Interviewer: What surface of the target does the binder cover?

Designer: It covers several loops and neighboring strands of a Bacillota protein annotated as group-specific, a mix of polar, charged and hydrophobic groups. All structures and outcomes here are computed, so every verdict on binding is a prediction, not a measurement.

Interviewer: The target sequence is: MKVFVIKNEQHSLFEEQIRLLHERFGYYKEYLVPADGWTLAQMQEHIAFLSQNADTIVFASPIPYMIKQLSRYNYLRVFVFHNDKREKRVLPDGRVIQTVASTGWQLV

The starting 64-residue minibinder is: MKLSPEQEARMRQLLDDAGLTLEEVRENLENGATPEEVEEVYYEDMRGMFTKEELRQILYLARQ

This is the structural model for those sequences.
Amino acid sequence: MKVFVIKNEQHSLFEEQIRLLHERFGYYKEYLVPADGWTLAQMQEHIAFLSQNADTIVFASPIPYMIKQLSRYNYLRVFVFHNDKREKRVLPDGRVIQTVASTGWQLV
Amino acid sequence: MKLSPEQEARMRQLLDDAGLTLEEVRENLENGATPEEVEEVYYEDMRGMFTKEELRQILYLARQ
């Protein structure tokens, strides 16, 4: 079983994302998106490689074109990380900032 | 500050990576938080997801 996680090369996965990946899949490999992204031609090359070498693909960095194209392969499982849970951070004077909860990640 | 179309697309991708929308960033500002306060909270709460410069660009975009 080959699980690839598509993520930005400059940024870390959240700890909860790492736990979900291990819980669901065990081993996985990171598939790094460069900071400048990929051109269409580069995405097509990566799609060809992933379609031939993966059983499961997880987008931590959601890329619409790649999600669309890879989802067309009926033998691939394609997941995207999603988080609609929010938490409130209370500022010293009582004002509130809403932020993404670190514990709300889901594989969809 | 002025963002190229490519920089705007990159900032929107970073928001997607973090599970945020630009509308949510705007809502925090409209509710009275300063850009600097939002920057600090996002930087600390989503450690590793943004640099300070990326957050400043996101906050610039949110105010357009």
């Amino acid at each position: 079983m080959k699980v690839f996680v598509i993520k930005n090369e400059q940024h870390s996965l959240f700890e909860e994302q790492i736990r979900l990946l291990h819980e669901r899949f065990g081993y996985y490999k990171e598939y790094l998106v460069p900071a400048d992204g990929w051109t269409l031609a580069q995405m097509q090359e990566h799609i060809a490689f992933l379609s031939q070498n993966a059983d499961t693909i997880v987008f931590a960095s959601p890329i619409p074109y790649m999600i669309k194209q890879l989802s067309r392969y009926n033998y691939l499982r394609v997941f995207v990380f999603h988080n609609d849970k929010r938490e409130k951070r209370v500022l010293p004077d009582g004002r509130v900032i809403q932020t993404v909860a670190s514990t709300g990640w889901q594989l969809v | 500050m002025k963002l190229s179309p490519e920089q705007e697309a990159r900032m929107r991708q970073l928001l997607d990576d973090a599970g945020l929308t630009l509308e949510e960033v705007r809502e925090n500002l409209e509710n009275g938080a300063t850009p600097e306060e939002v920057e600090e909270v996002y930087y600390e709460d989503m450690r590793g997801m943004f640099t300070k410069e990326e957050l400043r660009q996101i906050l610039y975009l949110a105010r357009q």

Evaluate Asp17→Asn. In the binder's first helix, Asp17 hydrogen-bonds to target Ser61 and rests against it.

Designer: Predicted affinity falls sharply. Asn17 touches target Ser61 and Pro62 but loses the hydrogen bond, suggesting that the carboxylate suits the serine better in this pose.

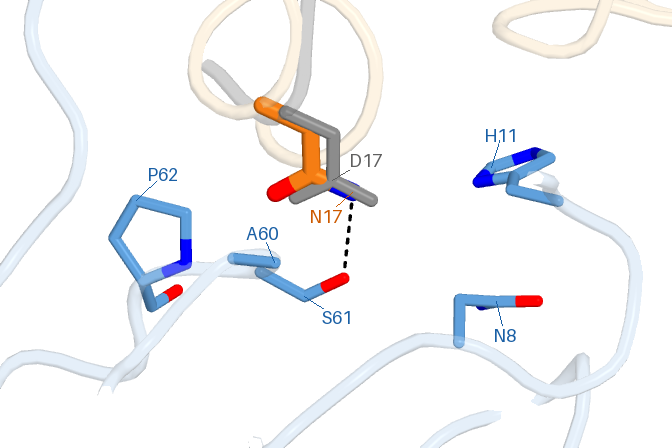
Asp17→Asn near target His11, Ser61 and Pro62, with the old side chain gray, the new one orange and target residues blue. The close-ups each come from a single predicted structure, whose polar contacts are dashed; the text follows the consensus of the predictions, so the two can differ.

Interviewer: Is Asn28→Lys an improvement? Asn28, in helix 2, lies against target Ile97 and hydrogen-bonds to the Gln98 backbone.

Designer: No, it's predicted to be a big step backward, with no reliable pose. A short amide probably fits this strand edge better than a long, charged chain.

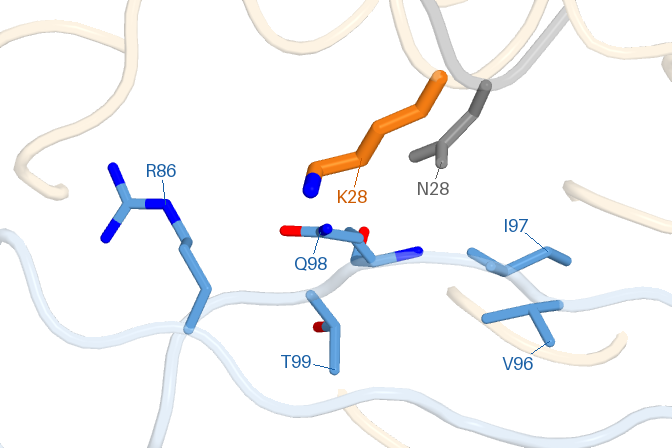
Asn28→Lys, overlaid on the earlier pose, beside target Ile97 and Gln98.

Interviewer: Does Arg10→Tyr undermine binding? This helix 1 arginine hydrogen-bonds to target Gln10 and the backbone of Ala35, which it also leans on.

Designer: Yes, badly, in the prediction. No dependable placement emerges, perhaps because a rigid ring fits poorly among these loops.

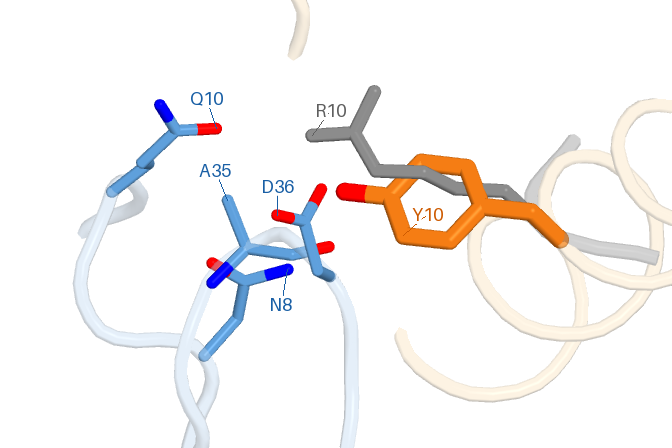
Arg10→Tyr, overlaid on the earlier pose, near target Gln10 and Ala35.

Interviewer: Should I expect Glu54→Asp to change binding? Glu54, in helix 4, hydrogen-bonds to target His11.

Designer: Yes, expect it to worsen. Asp54 only grazes target Gln10 and seems too short to reach His11. Binder Asp17 and Met49 gain contacts with that histidine, apparently without compensating.

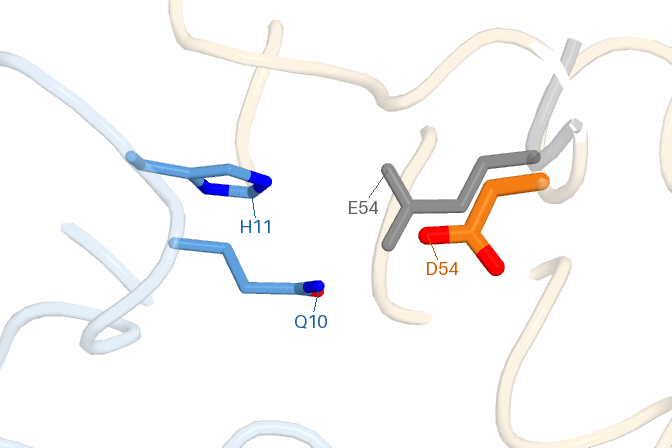
Glu54→Asp with target Gln10 and His11.

Interviewer: Is Asp45→Thr a stronger binder? Asp45, in helix 3, touches target Arg89 and Thr99 and forms a salt bridge with the arginine.

Designer: Yes, it's predicted to be stronger and becomes the current lead. Thr45 keeps both neighbors and trades the salt bridge for a hydrogen bond to target Thr99. A small, neutral side chain may be easier to bury here.

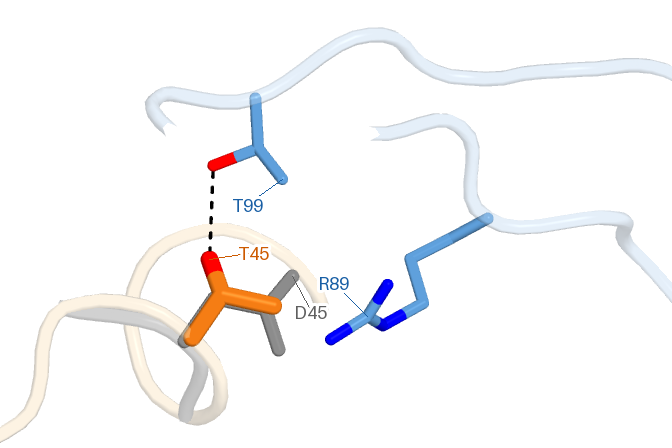
Asp45→Thr with target Arg89 and Thr99.

Interviewer: Evaluate Arg10→Asn + Glu24→Asp. In the current lead, Arg10 hydrogen-bonds to target Gln10, and Glu24, in helix 2, pairs with target Arg86.

Designer: Predicted affinity increases, so both mutations carry forward. The pose shifts: Asn10 meets target Pro64, while Asp24 keeps the salt bridge. Binder Leu14 moves from target His11 to Pro62, which loses its contacts with binder Gln13 and Asp16. Binder Asp17 gains a backbone hydrogen bond with target Asn83, and binder Ala18 reaches target Val100. The new seating may explain the gain, but neither mutation can take sole credit.

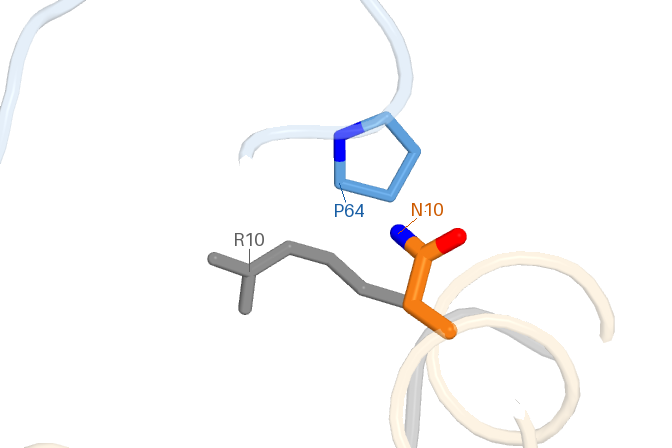
Arg10→Asn near target Pro64, with the old binder overlaid on the new pose.

Interviewer: Is Leu14→Met an improvement? Leu14, in helix 1, now sits against target Pro62.

Designer: No, it's predicted to be on par, so leucine stays. Met14 touches both target Pro62 and Pro64, while binder Ala18 loses target Val100. Either hydrophobic chain seems to suit the prolines.

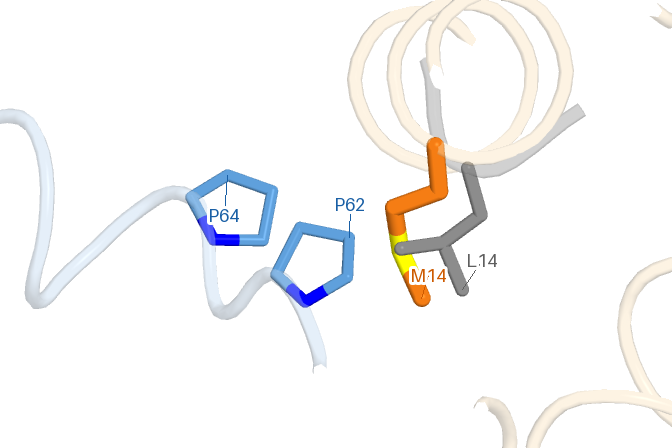
Leu14→Met with target Pro62 and Pro64.

Interviewer: Does Glu44→Val + Thr51→Val undermine the current lead? Glu44, in helix 3, forms a salt bridge with target Arg89; loop residue Thr51 brushes target Asn8, Gln10 and Ala35.

Designer: Yes, predicted binding suffers greatly. Val51 settles against target Ala35, Asp36 and Gly37, but Val44 makes no lasting contact. The lost charge pair is a plausible cause, though the two effects can't be separated.

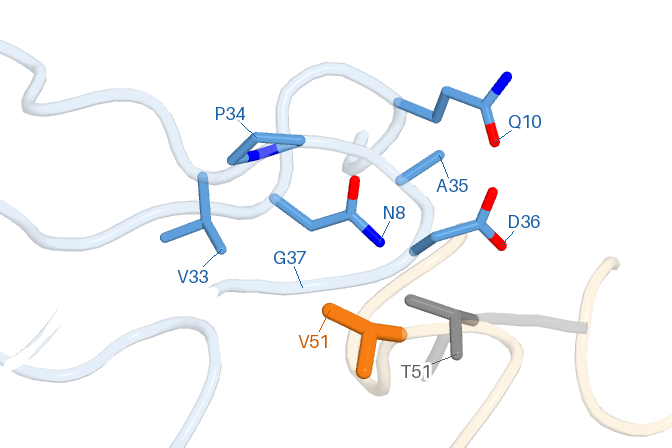
Thr51→Val near target Ala35, Asp36 and Gly37.

Interviewer: What should I expect from Arg47→Ile? Arg47, in the loop after helix 3, hydrogen-bonds through its backbone to target His11 and Ser12, and lies against Ser12 and Phe14.

Designer: Expect much worse binding, with no trustworthy pose. Isoleucine has the same backbone groups, but its branched, nonpolar side chain may disturb the loop's fit.

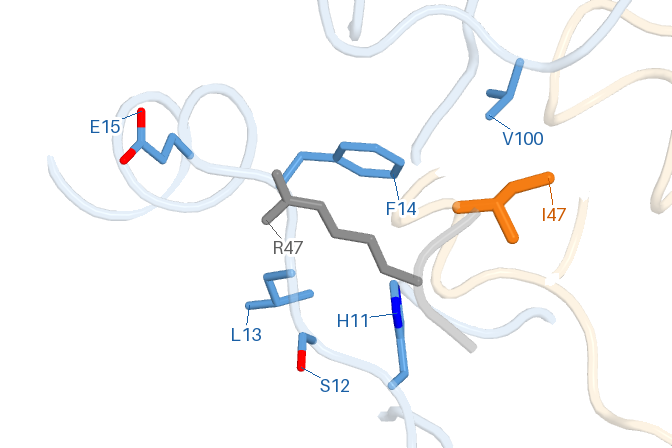
Arg47→Ile, overlaid on the earlier pose, beside target His11, Ser12 and Phe14.

Interviewer: Is Thr45→Tyr stronger? Thr45 touches and hydrogen-bonds to target Thr99.

Designer: No, it's predicted to be far weaker, and its placement is uncertain. Tyrosine also has a hydroxyl, but its ring is probably too large for this spot.

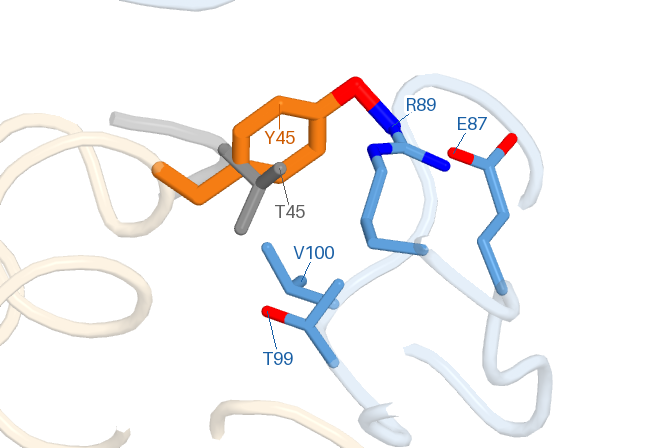
Thr45→Tyr near target Arg89 and Thr99.

Interviewer: Evaluate Tyr42→Val + Met49→Leu. Tyr42, in helix 3, contacts target Ile97 and Thr99 and hydrogen-bonds to the Gln98 backbone. Loop residue Met49 nestles against target His11, Pro62 and Trp105, its backbone bonding to Asn8 and Ser61.

Designer: Predicted affinity drops steeply, without a convincing pose. Valine lacks tyrosine's reach and hydroxyl, and leucine lacks methionine's flexibility. Either could be responsible.

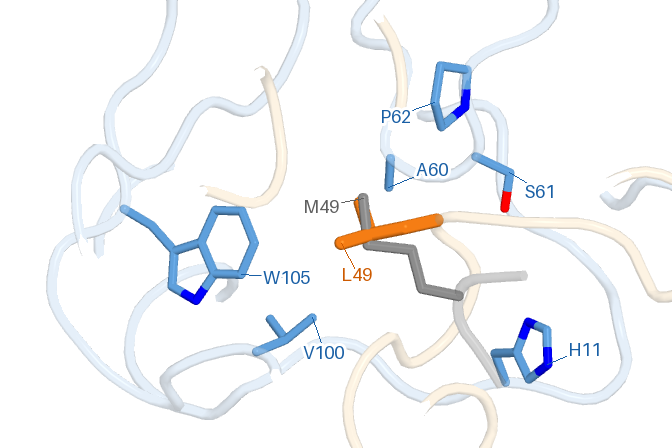
Met49→Leu among target His11, Pro62 and Trp105.

Interviewer: Is Tyr43→Gln an improvement? This helix 3 tyrosine only skims target Gln10.

Designer: No, it's a major predicted setback. Gln43 has no stable target contact. Binder Arg47 loses its links to target His11 and Phe14, and binder Met49 its bond to target Ser61, although binder Leu20 and Asp24 gain contact with target Arg86. The ring may brace the binder's loop.

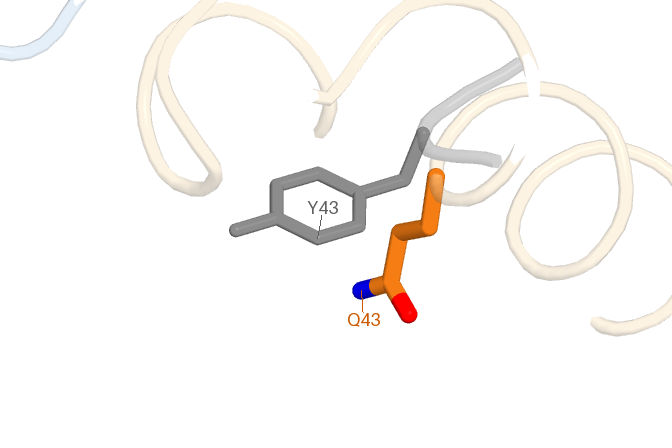
Tyr43→Gln, with the old binder overlaid on the new pose and no target residue close enough to draw.

Interviewer: Does Gly48→Gln + Met49→Tyr undermine binding? Gly48 lightly touches target Asn8, Gln10 and His11, while Met49 sits against His11, Pro62 and Trp105.

Designer: Yes, severely, by the prediction, and no reliable pose remains. The loop may need glycine's backbone freedom, methionine's slim shape, or both.

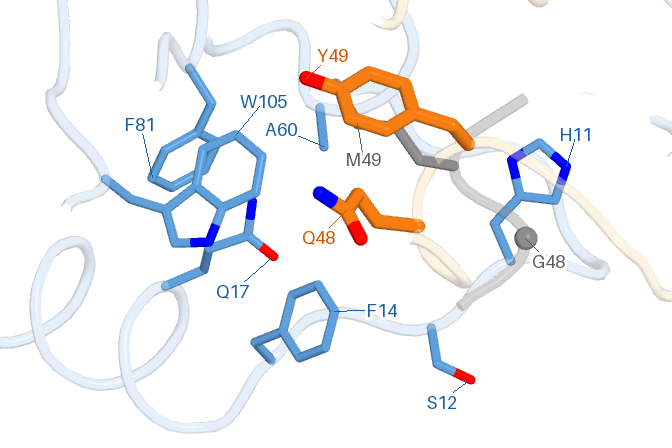
Gly48→Gln + Met49→Tyr near target His11, Phe14 and Trp105.

Interviewer: Should I expect Thr34→Tyr + Arg47→Phe to leave binding intact? Thr34, in the loop before helix 3, grazes target Arg95; Arg47 runs along target His11, Ser12 and Phe14.

Designer: No, expect a large loss and an uncertain pose. As with isoleucine, a hydrophobic replacement for Arg47 may fit poorly, though Tyr34 could contribute.

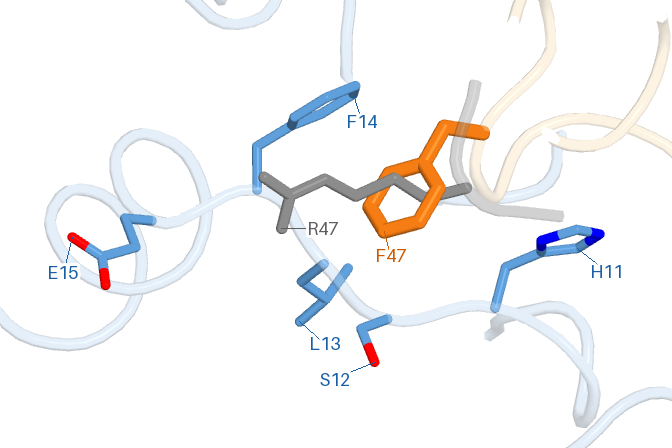
Arg47→Phe beside target His11, Ser12 and Phe14.

Interviewer: Is Asp17→Asn stronger when made in the current lead? Here Asp17 shares a backbone hydrogen bond with target Asn83.

Designer: Yes, it's predicted to be stronger, and it becomes the current lead. Asn17 keeps that bond and adds contact with target Pro62, while binder Arg47 gains a hydrogen bond to the target Leu13 backbone. This mutation was costly in the starting design, but after the pose shift there is no side-chain bond to target Ser61 to lose, which probably explains the reversal.

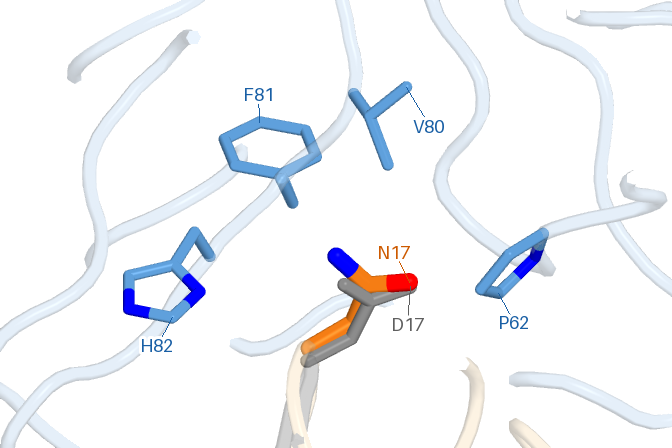
Asp17→Asn with target Pro62, Phe81 and His82.

Interviewer: Evaluate Tyr42→His + Glu54→Asp. Tyr42 lies on target Ile97 and Thr99 and bonds to the Gln98 backbone; Glu54 now just brushes target Asn8.

Designer: Predicted affinity decreases greatly. His42 keeps the hydrogen bond but loses the packing, and Asp54 has no persistent contact. Binder Val41 and Glu44 lose target Arg89, and binder Gly48 loses target Asn8. The smaller ring may loosen helix 3, but Asp54 was also unfavorable alone earlier.

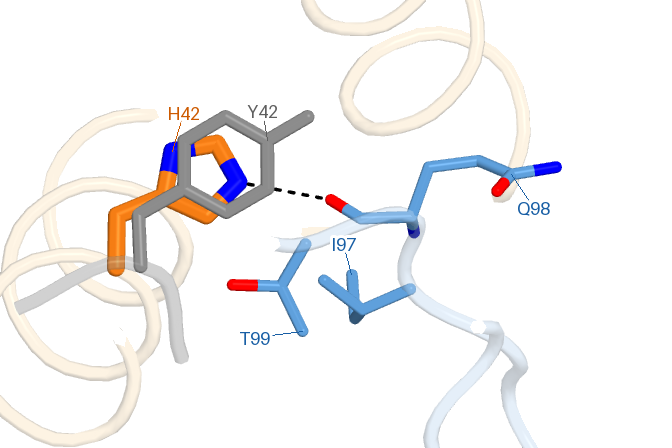
Tyr42→His beside target Ile97, Gln98 and Thr99.

Interviewer: Is Gly32→Asp an improvement? Gly32, in the loop after helix 2, hydrogen-bonds through its backbone to target Arg95.

Designer: No, it's predicted to be far worse. The bond survives and binder Tyr42 gains contact with target Gln98, so the contacts don't explain it. The turn may need glycine.

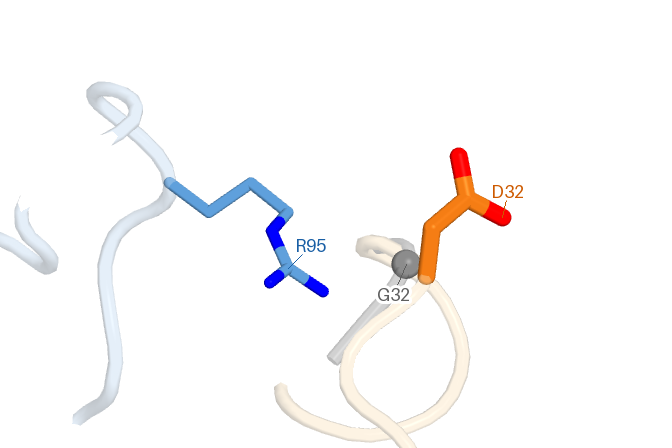
Gly32→Asp with target Arg95.

Interviewer: Which design is best overall?

Designer: The one carrying Arg10→Asn + Asp17→Asn + Glu24→Asp + Asp45→Thr. It has a confidently modeled interface and is predicted to bind far better than the start.

Its sequence is: MKLSPEQEANMRQLLDNAGLTLEDVRENLENGATPEEVEEVYYETMRGMFTKEELRQILYLARQ

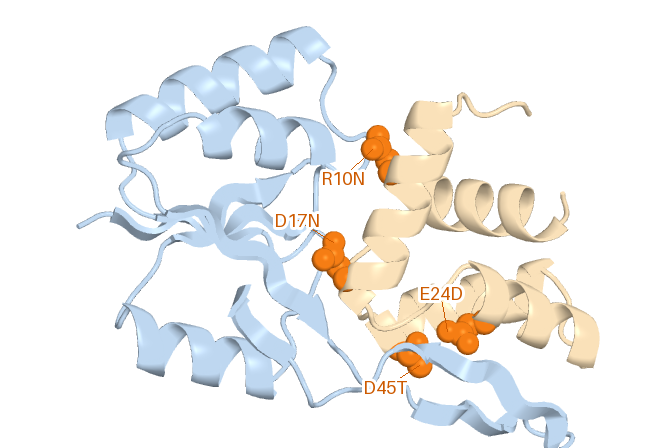
The final complex, with the target pale blue, the binder pale orange and the side chains that differ from the start as orange spheres.

Interviewer: What does this target want from a binder?

Designer: Along the target's Ile97 to Thr99 strand, the predictions favor a short amide at binder position 28, a tyrosine that both packs and hydrogen-bonds at 42, and a small, neutral hydroxyl side chain at 45. Acidic binder residues Asp24, Glu37 and Glu44 pair with target Arg86, Arg95 and Arg89, respectively.

They also favor keeping the binder's Arg47, Gly48 and Met49 loop, with Tyr43 as its likely support. It supplies backbone hydrogen bonds, places arginine by target Phe14 and Glu15, and tucks methionine against target His11, Pro62 and Trp105. Target Pro62 and Pro64 accept leucine or methionine at binder position 14, flanked in the shifted pose by asparagines at 10 and 17.

The predictions argue against tyrosine at binder positions 10 and 45, lysine at 28, hydrophobic replacements at 47, shortening Glu54 and replacing the loop glycines, though the evidence for Gly48 comes from a paired mutation. Position 17 shows that a preference can reverse when the pose moves.